# Reshaping a minibinder against Mucilaginibacter RelE

The binder covers a surface formed mainly by the target's N-terminal strand and the helices after it, where hydrophobic side chains lie among charged ones. The target is RelE from Mucilaginibacter, the mRNA-degrading endonuclease of a RelBE toxin-antitoxin system. All structures and binding changes here are computed, not observed.

Target sequence: MNNRVEVSPEFIRDIKPLAKKYHSLKESVDNLQRQLIENPFLGDSYGSGIFKVRLADKSKGGGKSGGVRVLYYHLEKTSTGIVILLTNIYTKSELGTISKKDAVKQLDDIIREYKSDNVVKNGW

Starting binder, 85 residues: MRRRRFDDDDNRFVLEFIFDFYVDDLVRRYAKNGNRRHVRLLRIFRRFMRAPLFEFLDRVGNDDDLDRFARFVRRAVRSFVRFLQ

Predicted starting complex, target first:
């Protein structure tokens, strides 16, 4: 199994406001990437290939309930593995619990933007 | 004020995040496949090209170009991988 992890433009935009609050965020996401490569079903399944996983929170007081969460999606299955797309990263206080319906609804836009960005474009 | 500095904490964090996210994954993949030469070349790439890449982006960036710069960083890593092939 040769799984790989990609980041969506939405995930990248989500990272920016969290950077000031969570000094260990980069390390936590790197650890998640390594974990997902070994187990692409980590966390809670929302169905339809969408999953939610909690990251350990070293820089915020309180327990895991105040920690960082990541939504990811099985973008593609090949004979050699799963392509995993990180779609969102957020804290509980920012978004609360994202419903399955809302996750599915926003996913189409996130995938569309990701696929658009993977096309070579001339910039001026 | 002419341009935004690259060493802005938030923007630099995001760009460093993307660079390291993809490069570290590639290093692990080539190491797992026994591709020691590619691992060495990726580590040299990281060691010598990471700082100049961000210095370049600092000099050419002049507003809220985060999305565009994030794409550029990812494509720079992909271009190096194609060079290795």
């Amino acid at each position: 199994m040769n799984n790989r992890v990609e980041v969506s433009p939405e995930f990248i935009r989500d990272i920016k406001p969290l950077a000031k609050k969570y000094h260990s965020l980069k390390e936590s996401v790197d650890n998640l990437q390594r974990q997902l490569i070994e187990n692409p079903f980590l966390g809670d399944s929302y169905g339809s290939g969408i999953f939610k996983v909690r990251l350990a929170d070293k820089s915020k007081g309180g327990g895991k309930s105040g920690g960082v969460r990541v939504l990811y999606y099985h973008l593609e299955k090949t004979s050699t593995g799963i392509v995993i797309l990180l779609t969102n990263i957020y804290t509980k206080s920012e978004l609360g619990t994202i419903s399955k319906k809302d996750a599915v609804k926003q996913l189409d836009d996130i995938i569309r933007e990701y696929k658009s960005d993977n096309v070579v474009k001339n910039g001026w | 004020m002419r341009r935004r500095r690259f060493d802005d904490d938030d923007n630099r964090f995001v760009l460093e995040f993307i660079f390291d996210f993809y490069v570290d994954d590639l290093v692990r993949r080539y190491a797992k496949n026994g591709n020691r030469r590619h691992v060495r070349l990726l580590r040299i790439f990281r060691r010598f090209m990471r700082a100049p890449l961000f210095e370049f982006l600092d000099r050419v960036g002049n507003d809220d170009d985060l999305d565009r710069f994030a794409r550029f960083v990812r494509r720079a890593v992909r271009s190096f991988v194609r060079f290795l092939q």

Changes are always to the binder, whose first and third helices face RelE. Each round starts from the working design, the best so far.

## Round 1: F17W and Y22F

Binder F17 rests against target F11, I15, K26 and V29, while Y22 hydrogen-bonds to target E6 and the V7 backbone. Computationally, the variant binds far less favorably than the working design. It cannot be placed reliably on RelE. Tryptophan may be too bulky, or the missing tyrosine hydroxyl may matter.

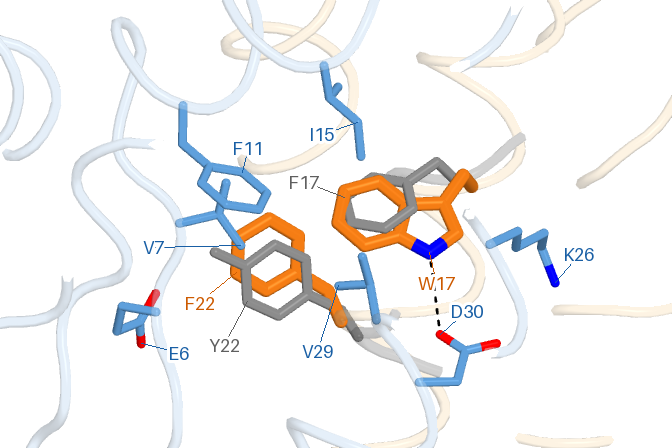
F17W and Y22F, old side chains gray and new ones orange, with target residues including E6, V7, F11 and I15 in blue. The close-ups each come from a single predicted structure, whose polar contacts are dashed; a bond that most other predictions lack is treated as absent in the text.

## Round 2: F13M and Y22Q

Binder F13 lies against target I15, A19 and K26, and Y22 against target E6 and V7. In simulations, this variant binds much less favorably. M13 only grazes target A19, and Q22 makes no lasting contact. Flexible chains seem poor substitutes for these rings.

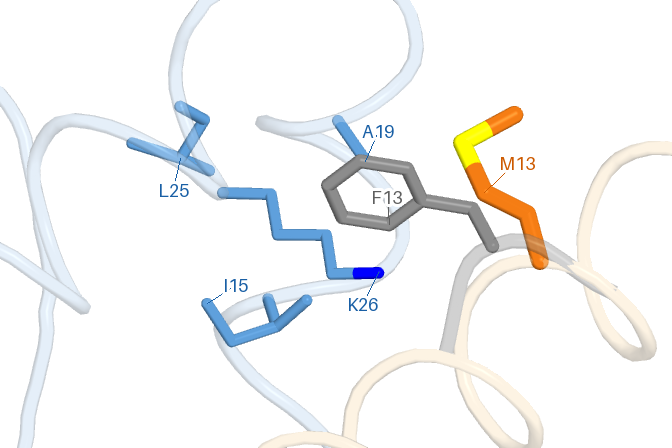
F13M with target I15, A19, L25 and K26.

## Round 3: F17L and F21I

Binder F17 touches target F11, I15, K26 and V29; F21 touches target V5, V7, V29, Q33 and L86. Together, the changes yield a far looser predicted binder. L17 loses target F11 and I15, and I21 loses V5, V29 and L86. Both remain hydrophobic but probably reach too little of the surface.

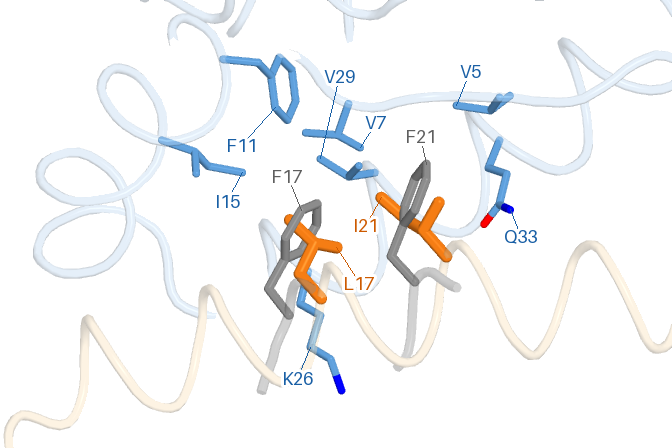
F17L and F21I with target V5, V7, F11, I15 and V29.

## Round 4: I18V and D67L

Binder I18 touches target I12. D67, on the third helix, forms a salt bridge with target R13 but sits near the like-charged E113. There is reason to expect stronger binding, and this becomes the working design. V18 still touches target I12, while L67 lies against P9, I12 and R13. Trading repulsion for hydrophobic contact plausibly outweighs the lost bridge, though neither change is tested alone.

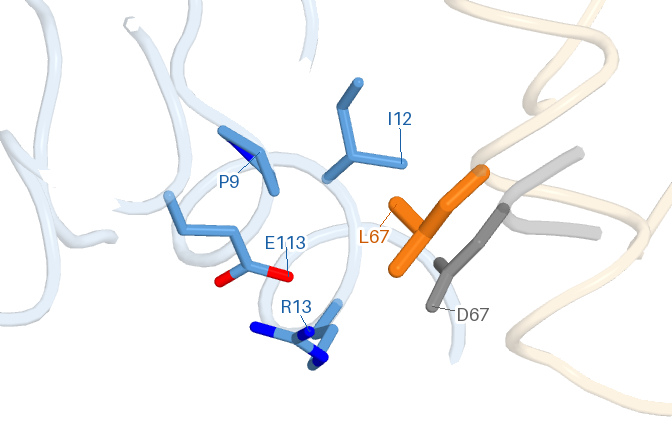
D67L with target P9, I12, R13 and E113.

## Round 5: E16K and D20P

Binder E16 brushes target K26, with which D20 forms a salt bridge. The computed binding is far poorer than the working design's. No dependable arrangement of the complex emerges. Lysine could repel target K26, and proline could disrupt the first helix.

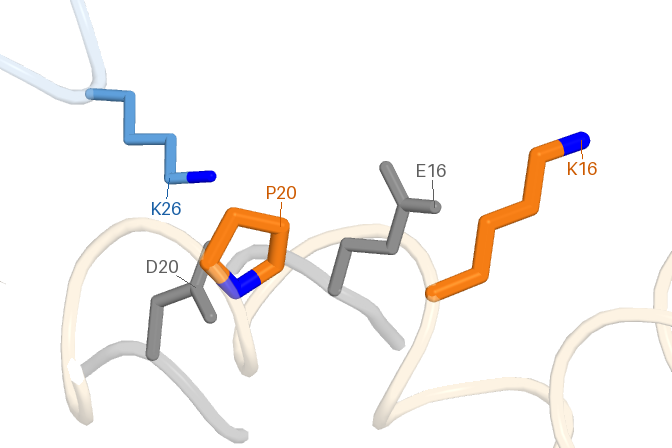
E16K and D20P near target K26, with the variant laid onto the earlier design's pose.

## Round 6: F6Y and R74Q

Binder F6 grazes target K20; R74 forms a salt bridge with target E6 and a hydrogen bond with N118. In simulations, the variant binds about as favorably as the working design, which stays. Y6 holds no contact. Q74 hydrogen-bonds to target E6, and binder R78 takes over the salt bridge, perhaps compensating.

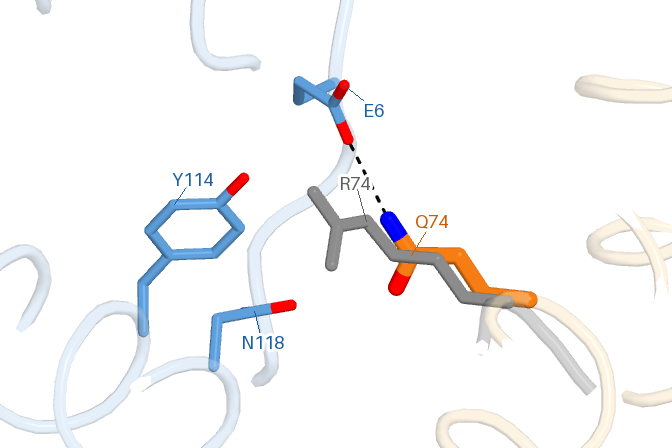
R74Q with target E6, Y114 and N118.

## Round 7: F21K and R78E

Binder F21 covers target V5, E6, V7, V29, Q33 and L86, and R78 contacts target W124. The changes yield a much looser binder in the model. K21 hydrogen-bonds to target Q33 and the V5 backbone but loses V29 and L86; E78 pairs with target K121. These polar contacts probably cannot replace the ring's hydrophobic packing.

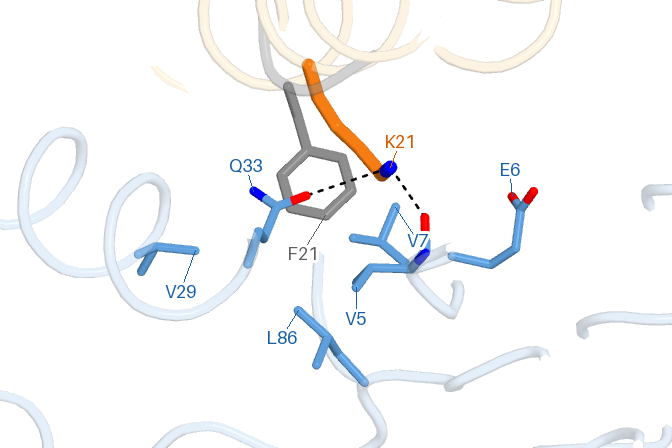
F21K with target V5, V7, V29, Q33 and L86.

## Round 8: D10K and R82Y

Binder D10 touches target K16 and forms a salt bridge with K20; R82 skims target W124. Binding is expected to be much weaker. K10 stays against both lysines without the bridge, and Y82 finds no stable partner. Crowding positive charges may cost something, but the effects cannot be separated.

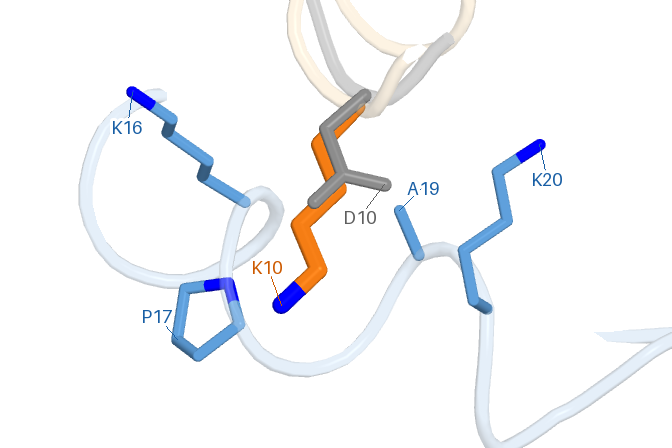
D10K with target K16, P17, A19 and K20.

## Round 9: A70F and R75H

Binder A70 scarcely reaches target I12, and R75 hydrogen-bonds to the target D117 backbone. Computationally, the variant compares unfavorably with the working design. F70 gains packing against target V7 and I12, but H75 loses contact and binder R74 lets go of target E6 and N118. Those polar losses may outweigh the gain.

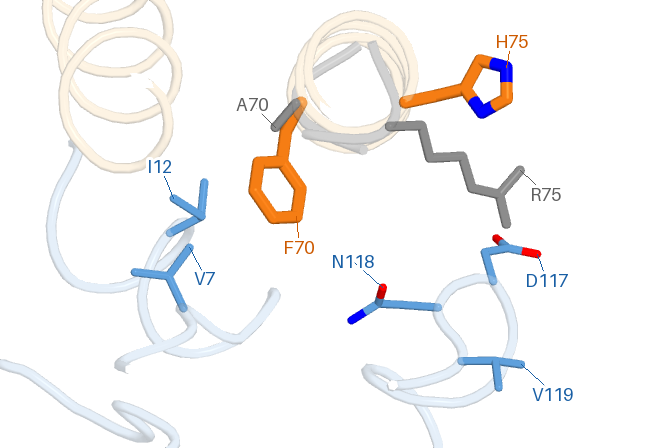
A70F and R75H with target V7, I12, D117 and N118.

## Round 10: D20Q and A70H

Binder D20 pairs with target K26, and A70 lightly touches target I12. The variant is predicted to bind more favorably and becomes the working design. Q20 hydrogen-bonds to the target K26 backbone. H70 sits against target V7 and I12, as phenylalanine did, and also hydrogen-bonds to the V7 backbone. A polar ring may suit this strand edge, though either change could be responsible. Elsewhere, binder D10 loses its bridge to target K20.

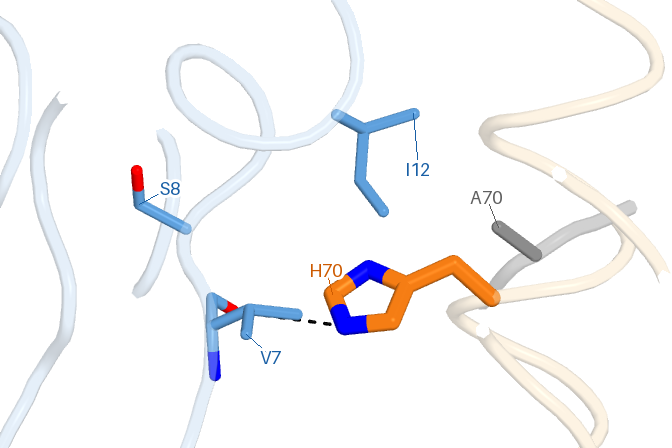
A70H with target V7, S8 and I12.

## Round 11: D10K and D25G

Binder D10 now touches only target K16, and D25 hydrogen-bonds to target Q33. The changes yield a binder predicted to roughly match the working design, which is kept. K10 lies along target K16, P17 and A19, while G25 hardly reaches Q33. Lysine may be tolerable here because D10 no longer has a bridge to lose.

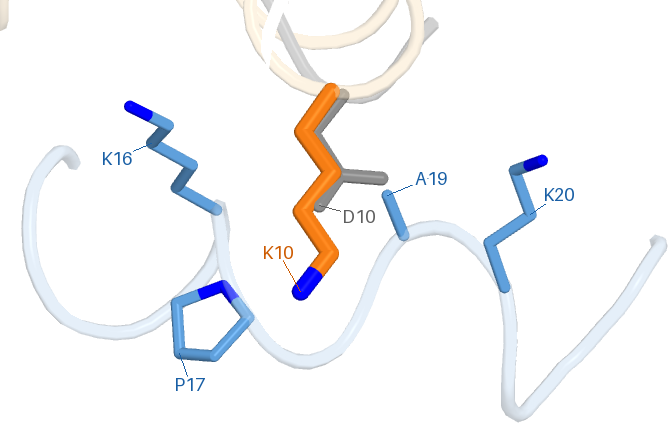
D10K with target K16, P17, A19 and K20.

## Round 12: R12D and F21I

Binder R12 has no persistent target contact, whereas F21 spans the patch from target V5 and V7 to V29 and L86. There is reason to expect weaker binding. D12 is also out of contact. I21 keeps only target V7 and a backbone hydrogen bond to Q33, so lost packing is the likelier cause.

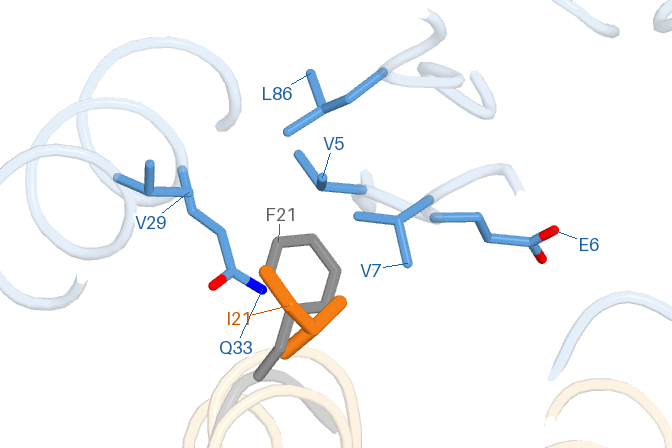
F21I with target V5, V7, V29, Q33 and L86.

## Round 13: D9E and F21I

Binder D9 holds no target residue; F21 occupies the patch around target V7. The computed binding is less favorable than the working design's. E9 adds no contact, I21 again loses target V5, E6, V29 and L86, and the binder shifts. The repetition points toward position 21.

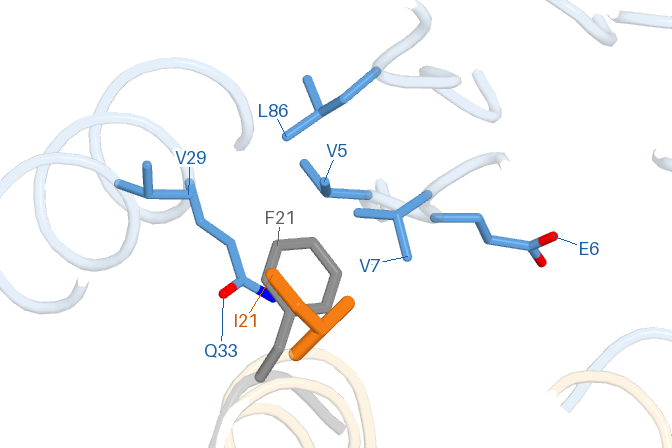
F21I beside target V5, E6, V7, V29 and L86.

## Round 14: F72I and F83R

Neither F72 nor F83, both on the binder's third helix, steadily touches RelE. In simulations, the variant binds far less favorably. The new residues make no lasting contact either, yet the binder moves and its N11 and E16 lose target K16 and K26, respectively. Direct contacts do not explain this; the phenylalanines may support the binder's fold.

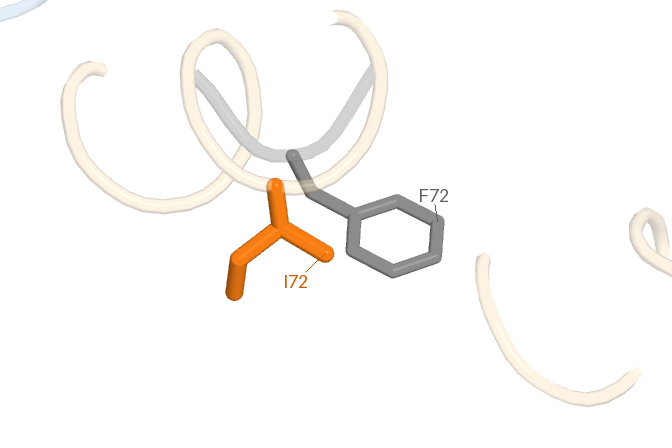
F72I, with no target residue close enough to draw.

## Round 15: D10K and F21I

Binder D10 touches target K16, and F21 covers the patch around target V7. The pair yields a much looser modelled binder. K10 keeps target K16, while I21 again gives up V5, V29 and L86. Since D10K was tolerated in round 11, F21I is the stronger suspect.

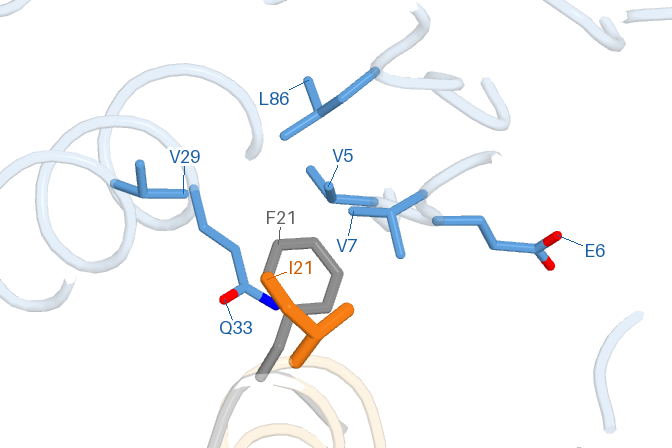
F21I with target V5, V7, V29 and L86.

## Round 16: Q20M and F21I

Binder Q20 hydrogen-bonds to the target K26 backbone, and F21 reaches target V5, V7, V29 and L86. Binding is expected to weaken greatly. M20 trades the hydrogen bond for packing against target K26, V29 and D30, which apparently cannot make up for I21 again missing V5 and L86.

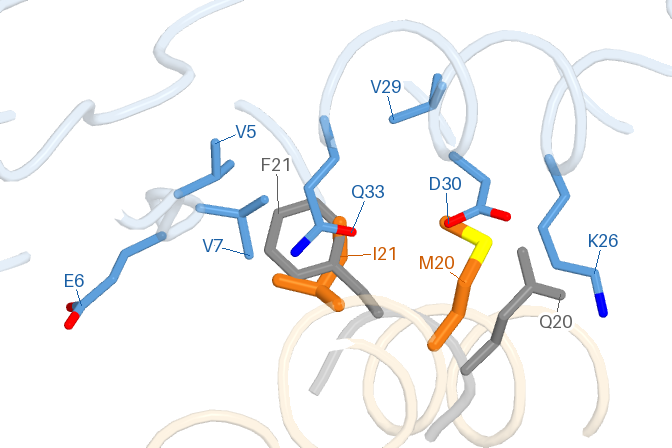
Q20M and F21I with target V5, V7, K26, V29 and D30.

## Round 17: E16Y and L67E

Binder E16 forms a salt bridge with target K26, and L67 rests on target P9 and I12. Computationally, the variant binds far less favorably. The binder shifts, with Y16 touching target K26 and hydrogen-bonding to D30, and E67 out of contact. An acid probably suits the hydrophobic spot poorly, consistent with round 4, though the lost bridge may contribute.

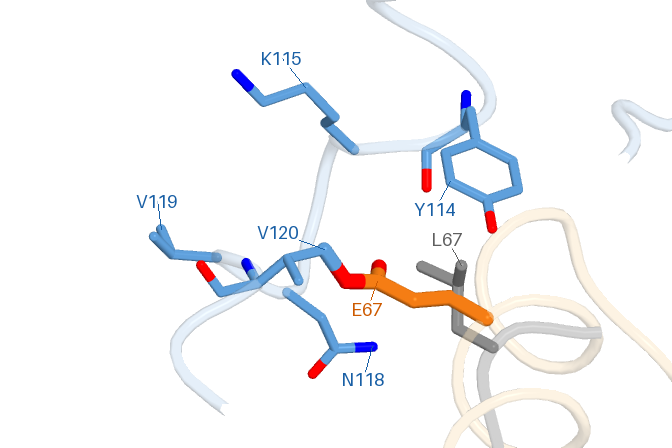
L67E with target Y114, K115, N118, V119 and V120, the old binder laid onto the new pose.

## The final design

The best design is the one from round 10, carrying I18V, D20Q, D67L and A70H. It is predicted to bind far better than the starting binder, with a confidently modelled interface.

Final sequence: MRRRRFDDDDNRFVLEFVFQFYVDDLVRRYAKNGNRRHVRLLRIFRRFMRAPLFEFLDRVGNDDDLLRFHRFVRRAVRSFVRFLQ

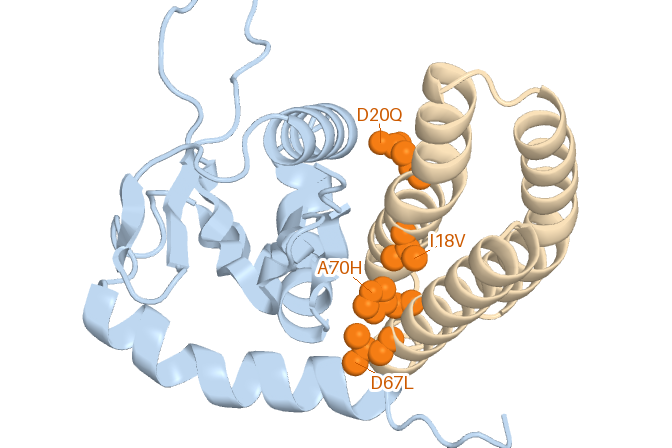
The whole final complex, target pale blue and binder pale orange, with side chains that differ from the start as orange spheres.

## What RelE wants from a binder

The predictions favor aromatic anchors on the first helix: F21 over target V5, V7, V29 and L86; F17 against target F11 and I15; F13 beside target I15 and A19; and Y22 bonded to target E6 and V7. Every variant replacing one fares worse, although always alongside another change.

On the third helix, they favor leucine at 67 over target P9 and I12, and histidine at 70, which combines packing with a hydrogen bond to the target V7 backbone. Polar partners complete the rim: binder E16 and Q20 at target K26, and arginines near target E6 and D117. Positions 10, 25 and 74 appear more forgiving.

The predictions argue against smaller or charged replacements for the anchors, an acid at 67, and proline within the first helix. They also caution against replacing F72 and F83 together, even though neither holds the target directly.